# Tuning a nanobody against a Pseudomonas monooxygenase

The target is a putative quinol monooxygenase from Pseudomonas: MNSTHLTVIRAQSDCAERLGVRLHDLLAPARAQAGCLGFEIRQAADDPMAWWLSGTWGSPGAMQQYFAAPWLQRVLDQALAEGLIGSLACPEQAA

The starting nanobody, numbered sequentially along its chain: QVQLQESGGGLVQAGGSLRLSCAASGTISGINIMGWYRQAPGKEREFVATIKIGGGTYYADSVKGRFTISRDNAKNTVYLQMNSLKPEDTAVYYCAVIKWYVGGGLYFYRYWGQGTQVTVSS

Folding the sequences together gives this model.
Amino acid sequence: MNSTHLTVIRAQSDCAERLGVRLHDLLAPARAQAGCLGFEIRQAADDPMAWWLSGTWGSPGAMQQYFAAPWLQRVLDQALAEGLIGSLACPEQAA
Amino acid sequence: QVQLQESGGGLVQAGGSLRLSCAASGTISGINIMGWYRQAPGKEREFVATIKIGGGTYYADSVKGRFTISRDNAKNTVYLQMNSLKPEDTAVYYCAVIKWYVGGGLYFYRYWGQGTQVTVSS
Repeated sequence: MNSTHLTVIRAQSDCAERLGVRLHDLLAPARAQAGCLGFEIRQAADDPMAWWLSGTWGSPGAMQQYFAAPWLQRVLDQALAEGLIGSLACPEQAA
Repeated sequence: QVQLQESGGGLVQAGGSLRLSCAASGTISGINIMGWYRQAPGKEREFVATIKIGGGTYYADSVKGRFTISRDNAKNTVYLQMNSLKPEDTAVYYCAVIKWYVGGGLYFYRYWGQGTQVTVSS
């Protein structure tokens, strides 16, 4: 069964572009991860401070491996450490 | 739960120095980042400095070269050495820690201290 997720990451004040640059580091490793059927990063049309990460995975297990991936946590840790992230939410993550 | 105890704030003249401390206790496993934010009256809370468990440090441009963040791993304590203080540095300073949690999704939690007032007189 395909599993999908949406993660909304909002930038700290004046950090939207820098956050976008950091988040785009996720594209290649996410799309190369086993079980990835699609992965996109989009800036919200009506809120330039918000970035949307969406992924489609071939199984719930593949999606859980993505959430636990060390490379994902390293990129997000770096963005947090640089003060770029104001908030992060995963609305309705039931696959 | 993570509990944070801040200390070291106060009143100081411009050009002076202060050293803030923040000790973390409780369920401290999984803390990857500790740091400091500040909030001046009528303004949003802003990033000041962070330190990663591996030792990398990051600073807001407004404090680079004047502030130094450090960590005592044995005490789970983060410090902020503030030198060459300016009236613009006047704010409530909040200690922050960040924990990751992976359970059906991706989460981080940012825990805040109570804040300590820093006042820099001209």

All structures here are computed rather than measured, as is every verdict on binding.

## 1. Y58L + R110S

The claim: Y58L + R110S outbinds its parent, the starting design. Agree or disagree? Disagree; predicted binding is far worse.

In the parent, CDR2's Y58 hydrogen-bonds to the target's Q78 and lies against A81 and E82, while CDR3's R110 bonds to the backbone of target I85. Leucine cannot make the first bond, and serine is probably too short for the second. The candidate has no reliable pose.

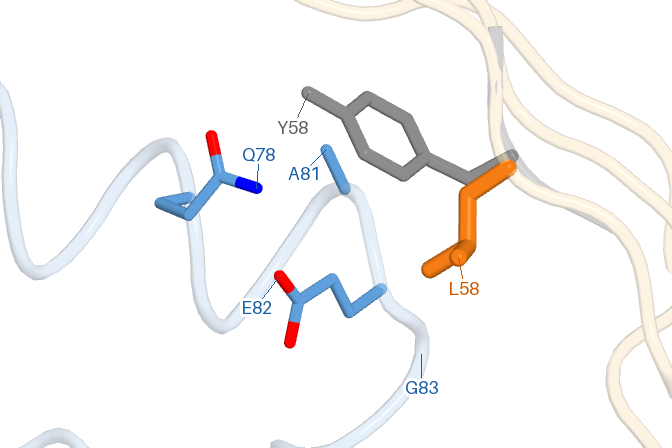
Y58L overlaid on the parent's pose near Q78, A81 and E82, with the old side chain gray, the new orange and target residues blue. Only one of the repeated predictions is pictured each time, with dashes for its possible hydrogen bonds; the description keeps to bonds found in a majority of the models.

## 2. W100Y

Is W100Y expected to enhance or reduce affinity? To reduce it.

CDR3's W100 hydrogen-bonds to the target's D77 and covers its L76, L80 and L88. Tyrosine keeps the bond but loses all three leucines, and the binder's L106 leaves target L72. In this pose, the lost hydrophobic contact is the likely cost.

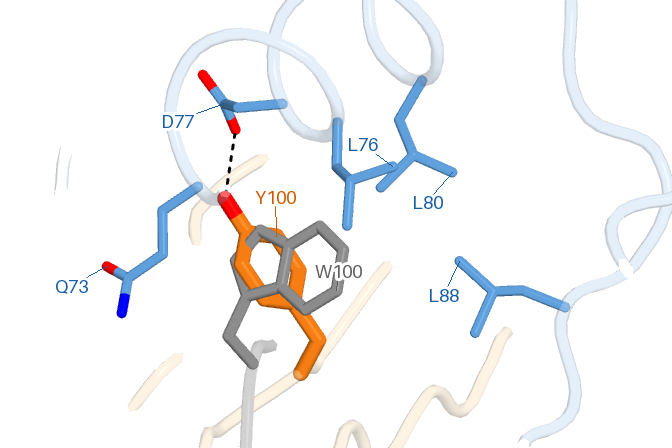
W100Y beside target L76, D77, L80 and L88.

## 3. Y58R + G104T

Weaker or stronger with Y58R + G104T? Much weaker, by prediction.

Arginine replaces the ring beside the target's Q78, while threonine adds bulk where CDR3's G104 grazes target Q64 and F67. No convincing complex emerges, and this pair alone cannot apportion the blame.

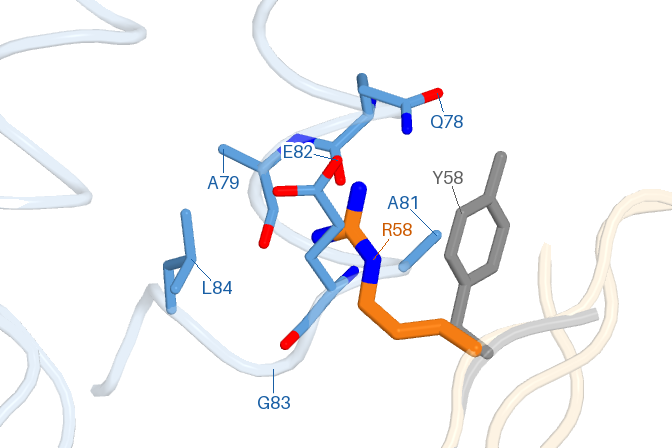
Y58R overlaid on the parent's pose near target Q78, A81 and E82.

## 4. Y58R

What happens if Y58R goes in alone? Predicted binding falls sharply.

The pose is again unreliable, so this change suffices without G104T. Arginine can donate hydrogen bonds, but its flexible, charged side chain seems a poor substitute for a flat ring against the target's helix.

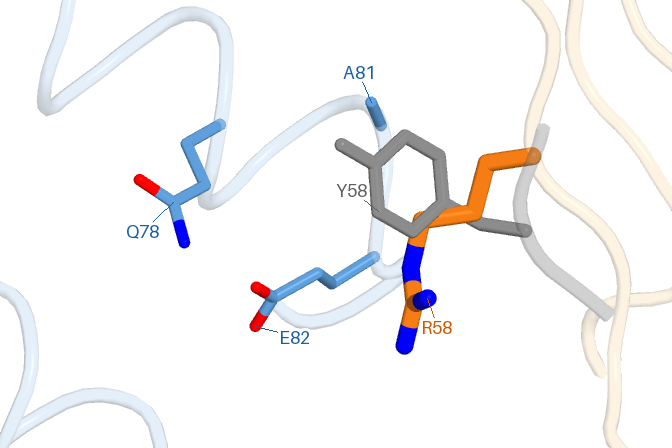
Y58R beside target Q78, A81 and E82.

## 5. K52I + L106F

Is K52I + L106F a help, a hindrance or neither? A predicted hindrance.

CDR2's K52 hydrogen-bonds to the target's Q78, which isoleucine cannot do. CDR3's L106 nestles against target F67, L72 and L76, where phenylalanine may be too bulky. Without a dependable pose, either explanation is tentative.

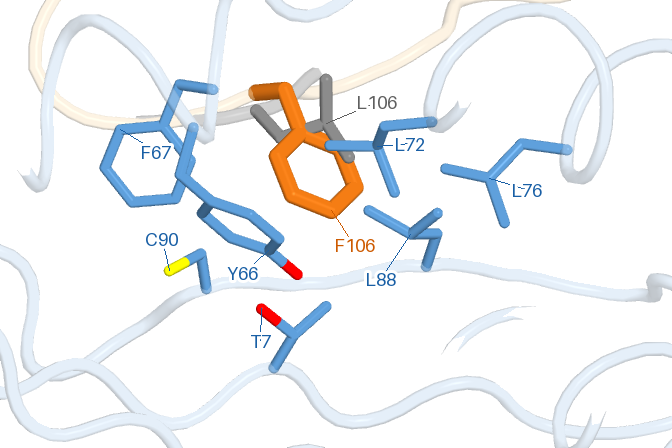
L106F near target F67, L72 and L76.

## 6. Y58L + R110E

Is Y58L + R110E an upgrade or a downgrade? A large predicted downgrade.

The binder again gives up its tyrosine, and glutamate cannot donate arginine's hydrogen bond to the backbone of target I85. The pose is uncertain. Since Y58L appears in both candidates that alter R110, the arginine's own worth stays unknown.

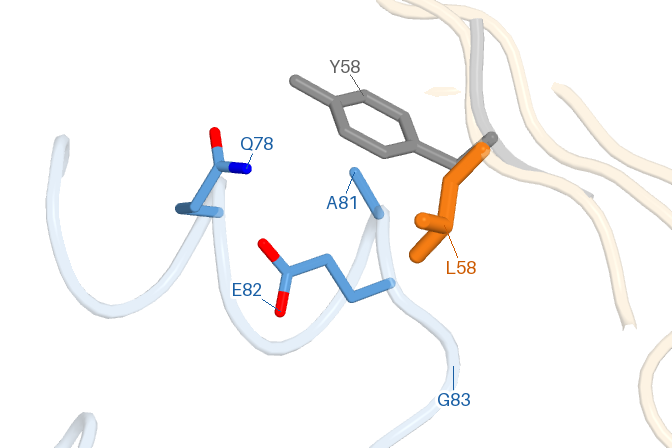
Y58L overlaid on the parent's pose near target Q78, A81 and E82.

## 7. Y58D + W100I

Y58D + W100I improves on the parent: true or false? False; it is predicted to bind worse.

Two aromatic rings go at once. Aspartate brings negative charge near the target's E82, and isoleucine cannot hydrogen-bond to its D77. Both could hurt, though no trustworthy pose shows how.

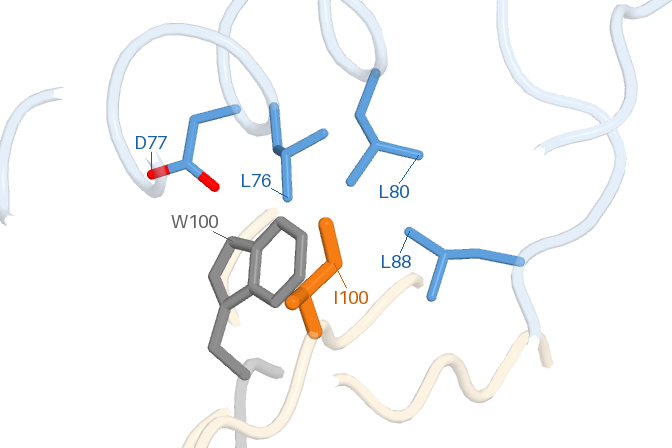
W100I near target L76, D77, L80 and L88.

## 8. Y58F + G105Y

Should Y58F + G105Y raise or lower affinity? It is expected to lower it.

Phenylalanine preserves the ring's contacts but lacks the hydroxyl that bonds to target Q78. In CDR3, Y105 settles against the target's F67, which glycine only brushed, while the binder's V102 loses that contact. The missing hydroxyl is a plausible culprit, but it is not tested alone.

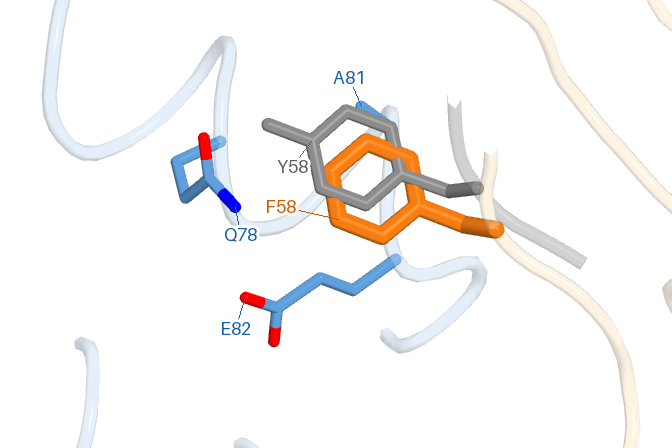
Y58F beside target Q78, A81 and E82.

## 9. F108V

Stronger or weaker with F108V? Neither; predicted binding is about equal, so the parent stays.

CDR3's F108 touches the target's L80, I85, S87 and L88. Valine retains only the two leucines, suggesting that they are the contacts that count here.

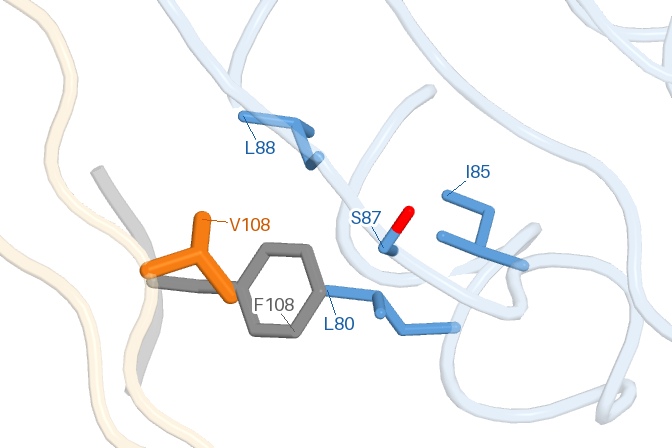
F108V beside target L80, I85, S87 and L88.

## 10. N32S

Suppose we introduce N32S. What happens? Predicted binding increases, and this candidate becomes the parent.

CDR1's N32 hardly reaches the target's D77, whereas serine hydrogen-bonds to it. The small hydroxyl appears better placed to meet the carboxylate.

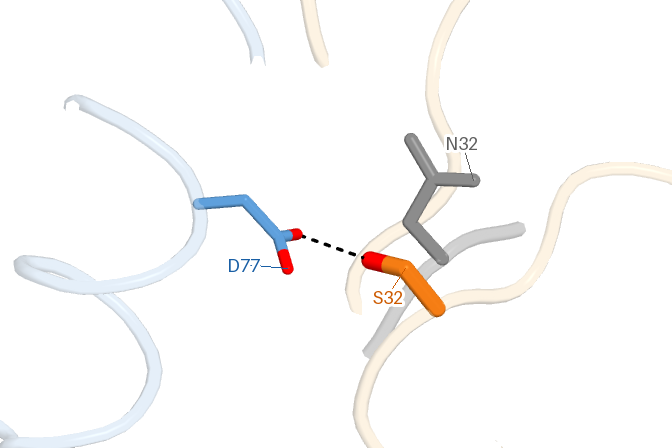
N32S beside target D77.

## 11. G105Y + L106R

What is the verdict on G105Y + L106R? A predicted help, and both changes carry forward.

The pose shifts. Where glycine made glancing contacts, Y105 rests against the target's M63, Q64 and F67 and hydrogen-bonds to its P60 backbone. R106 surrenders leucine's contact with target L72 and its backbone bond to F67, now only skimming the surface.

The binder's Y107 gains contacts with target T7 and Y66, including a hydrogen bond to Y66, while W100 loses its packing against D77. The benefit may come from this wider rearrangement.

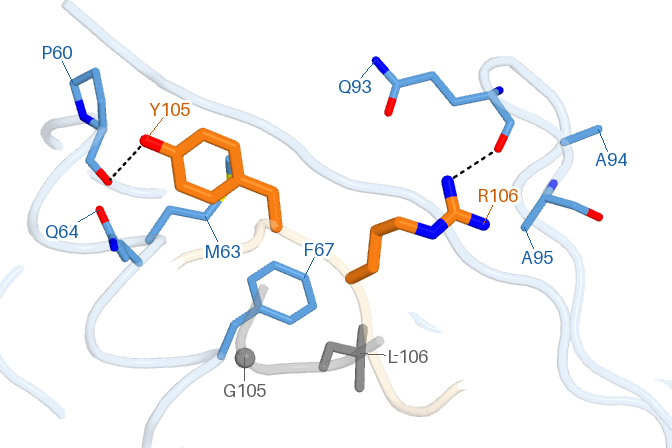
G105Y + L106R near target P60, M63, Q64 and F67, with the old binder overlaid on the new pose.

## 12. Y105G

Upgrade or downgrade: Y105G? A predicted downgrade.

Restoring glycine removes the bond to target P60 and the contacts with M63 and Q64, leaving F67 scarcely touched. This isolates the tyrosine as a contributor when R106 is present, probably by covering that helical surface.

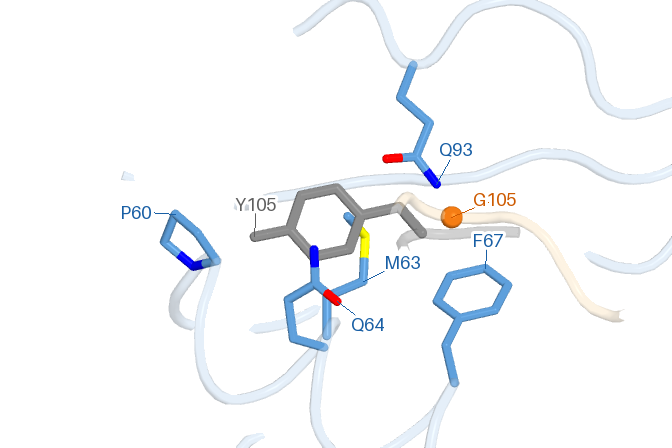
Y105G near target P60, M63, Q64 and F67.

## 13. S32R

S32R makes a better binder: agree or disagree? Disagree; predicted binding is about the same, and serine stays.

Arginine swaps serine's hydrogen bond for a salt bridge with the target's D77, and CDR3 gains contacts with target L53, G86 and L88. These extra contacts don't explain the flat result, though either side chain appears to suit D77.

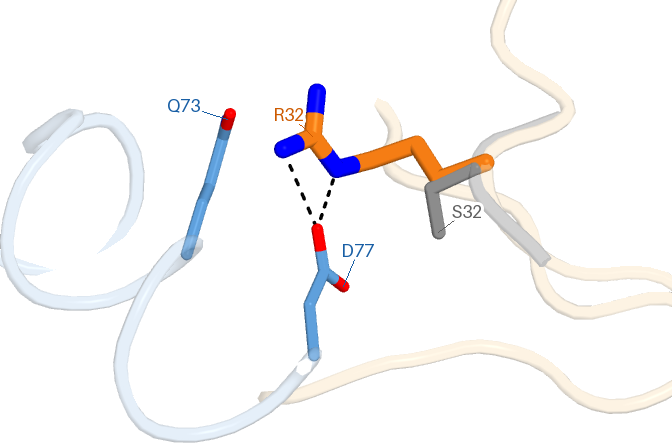
S32R beside target Q73 and D77.

## 14. I33F + Y58N

Is I33F + Y58N expected to enhance or reduce affinity? To reduce it greatly.

In CDR1, F33 keeps isoleucine's contacts with target L80 and A81 but loses D77. N58 still touches target A81 and E82 but loses the Q78 bond. Elsewhere, Y105's bond to target P60 disappears, while W100 and R110 gain contacts. The earlier results at position 58 cast suspicion on Y58N, without clearing I33F.

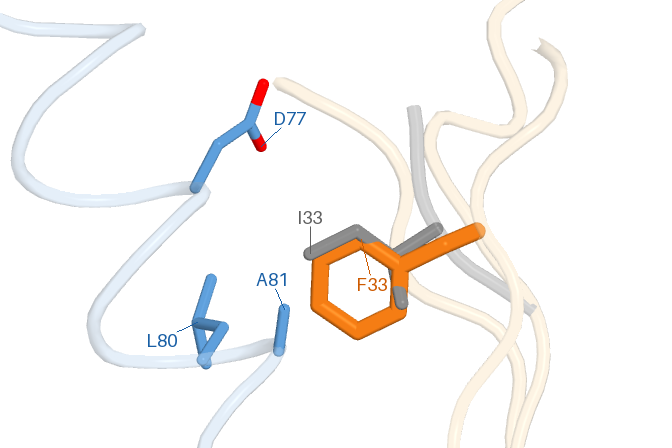
I33F beside target D77, L80 and A81.

## 15. I98V + W100H

Weaker or stronger with I98V + W100H? Stronger, by prediction, making this the new parent.

In CDR3, valine keeps isoleucine's contact with target L80. Histidine retains the hydrogen bond to target D77 and the contact with Q73, trading L76 for closer contact with D77. Since the pose shifted, tryptophan has faced more polar surroundings, which may suit a smaller polar ring.

Elsewhere, R106 reaches target L88 as Y107 leaves it for L53, R110 bonds to the G86 backbone, and Y105 loses its P60 bond. Neither change can take sole credit.

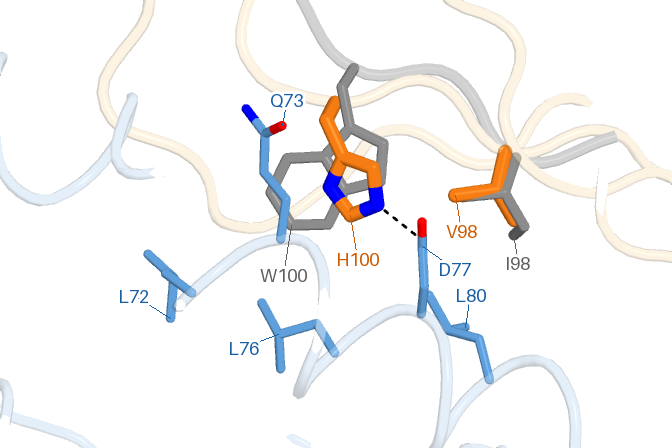
I98V + W100H near target Q73, L76, D77 and L80.

## 16. Y58Q

What does introducing Y58Q do? Predicted binding drops steeply.

Glutamine could in principle hydrogen-bond to the target's Q78, but it has no ring to lay against A81 and E82, and no credible pose results. Polarity alone seems insufficient.

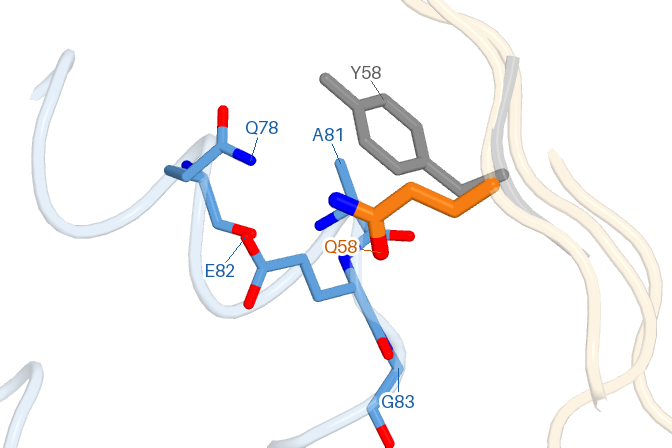
Y58Q overlaid on the parent's pose near target Q78, A81 and E82.

## 17. Y58E + Y107E

Does Y58E + Y107E help or hinder? It is predicted to hinder severely.

One glutamate would sit near the target's acidic E82. The other replaces a CDR3 ring that hydrogen-bonds to target Y66 and touches T7, L53, F67, L72 and L76, a largely greasy pocket ill-suited to charge. With the pose unresolved, their costs cannot be separated.

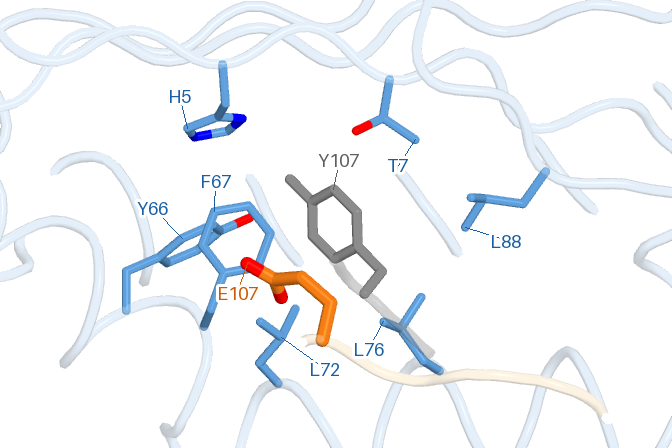
Y107E overlaid on the parent's pose near target T7, Y66, F67, L72 and L76.

## What this target wants

Candidate 15 is the best overall, carrying N32S + I98V + W100H + G105Y + L106R. Its modelled interface is confident, and its predicted binding is far better than the starting design's.

Its sequence: QVQLQESGGGLVQAGGSLRLSCAASGTISGISIMGWYRQAPGKEREFVATIKIGGGTYYADSVKGRFTISRDNAKNTVYLQMNSLKPEDTAVYYCAVVKHYVGGYRYFYRYWGQGTQVTVSS

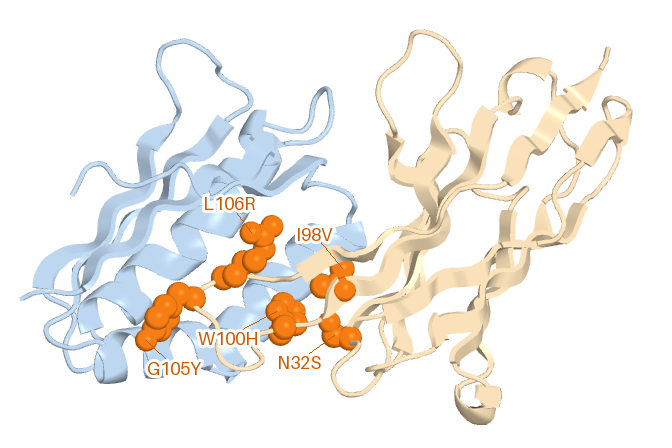
The final complex, with the target pale blue, the binder pale orange and side chains that differ from the start as orange spheres.

Above all, the predictions favor keeping the binder's Y58, whose ring meets target A81 and E82 while its hydroxyl bonds to Q78. Every candidate replacing it fares worse, although only arginine and glutamine are tested alone.

They also favor hydrogen-bond donors around the target's D77: serine or arginine at binder position 32 and, in the final pose, histidine at 100 alongside V98. Tyrosines at 105 and 107 cover the target's surface around M63, Y66 and F67. Position 108 meets target L80 and L88 with a hydrophobic side chain, and valine suffices in the starting pose. K52 and R110 supply further hydrogen bonds, though neither is tested separately.

The predictions argue against swapping out Y58, shrinking Y105 to glycine and, less directly, putting charge in Y107's pocket.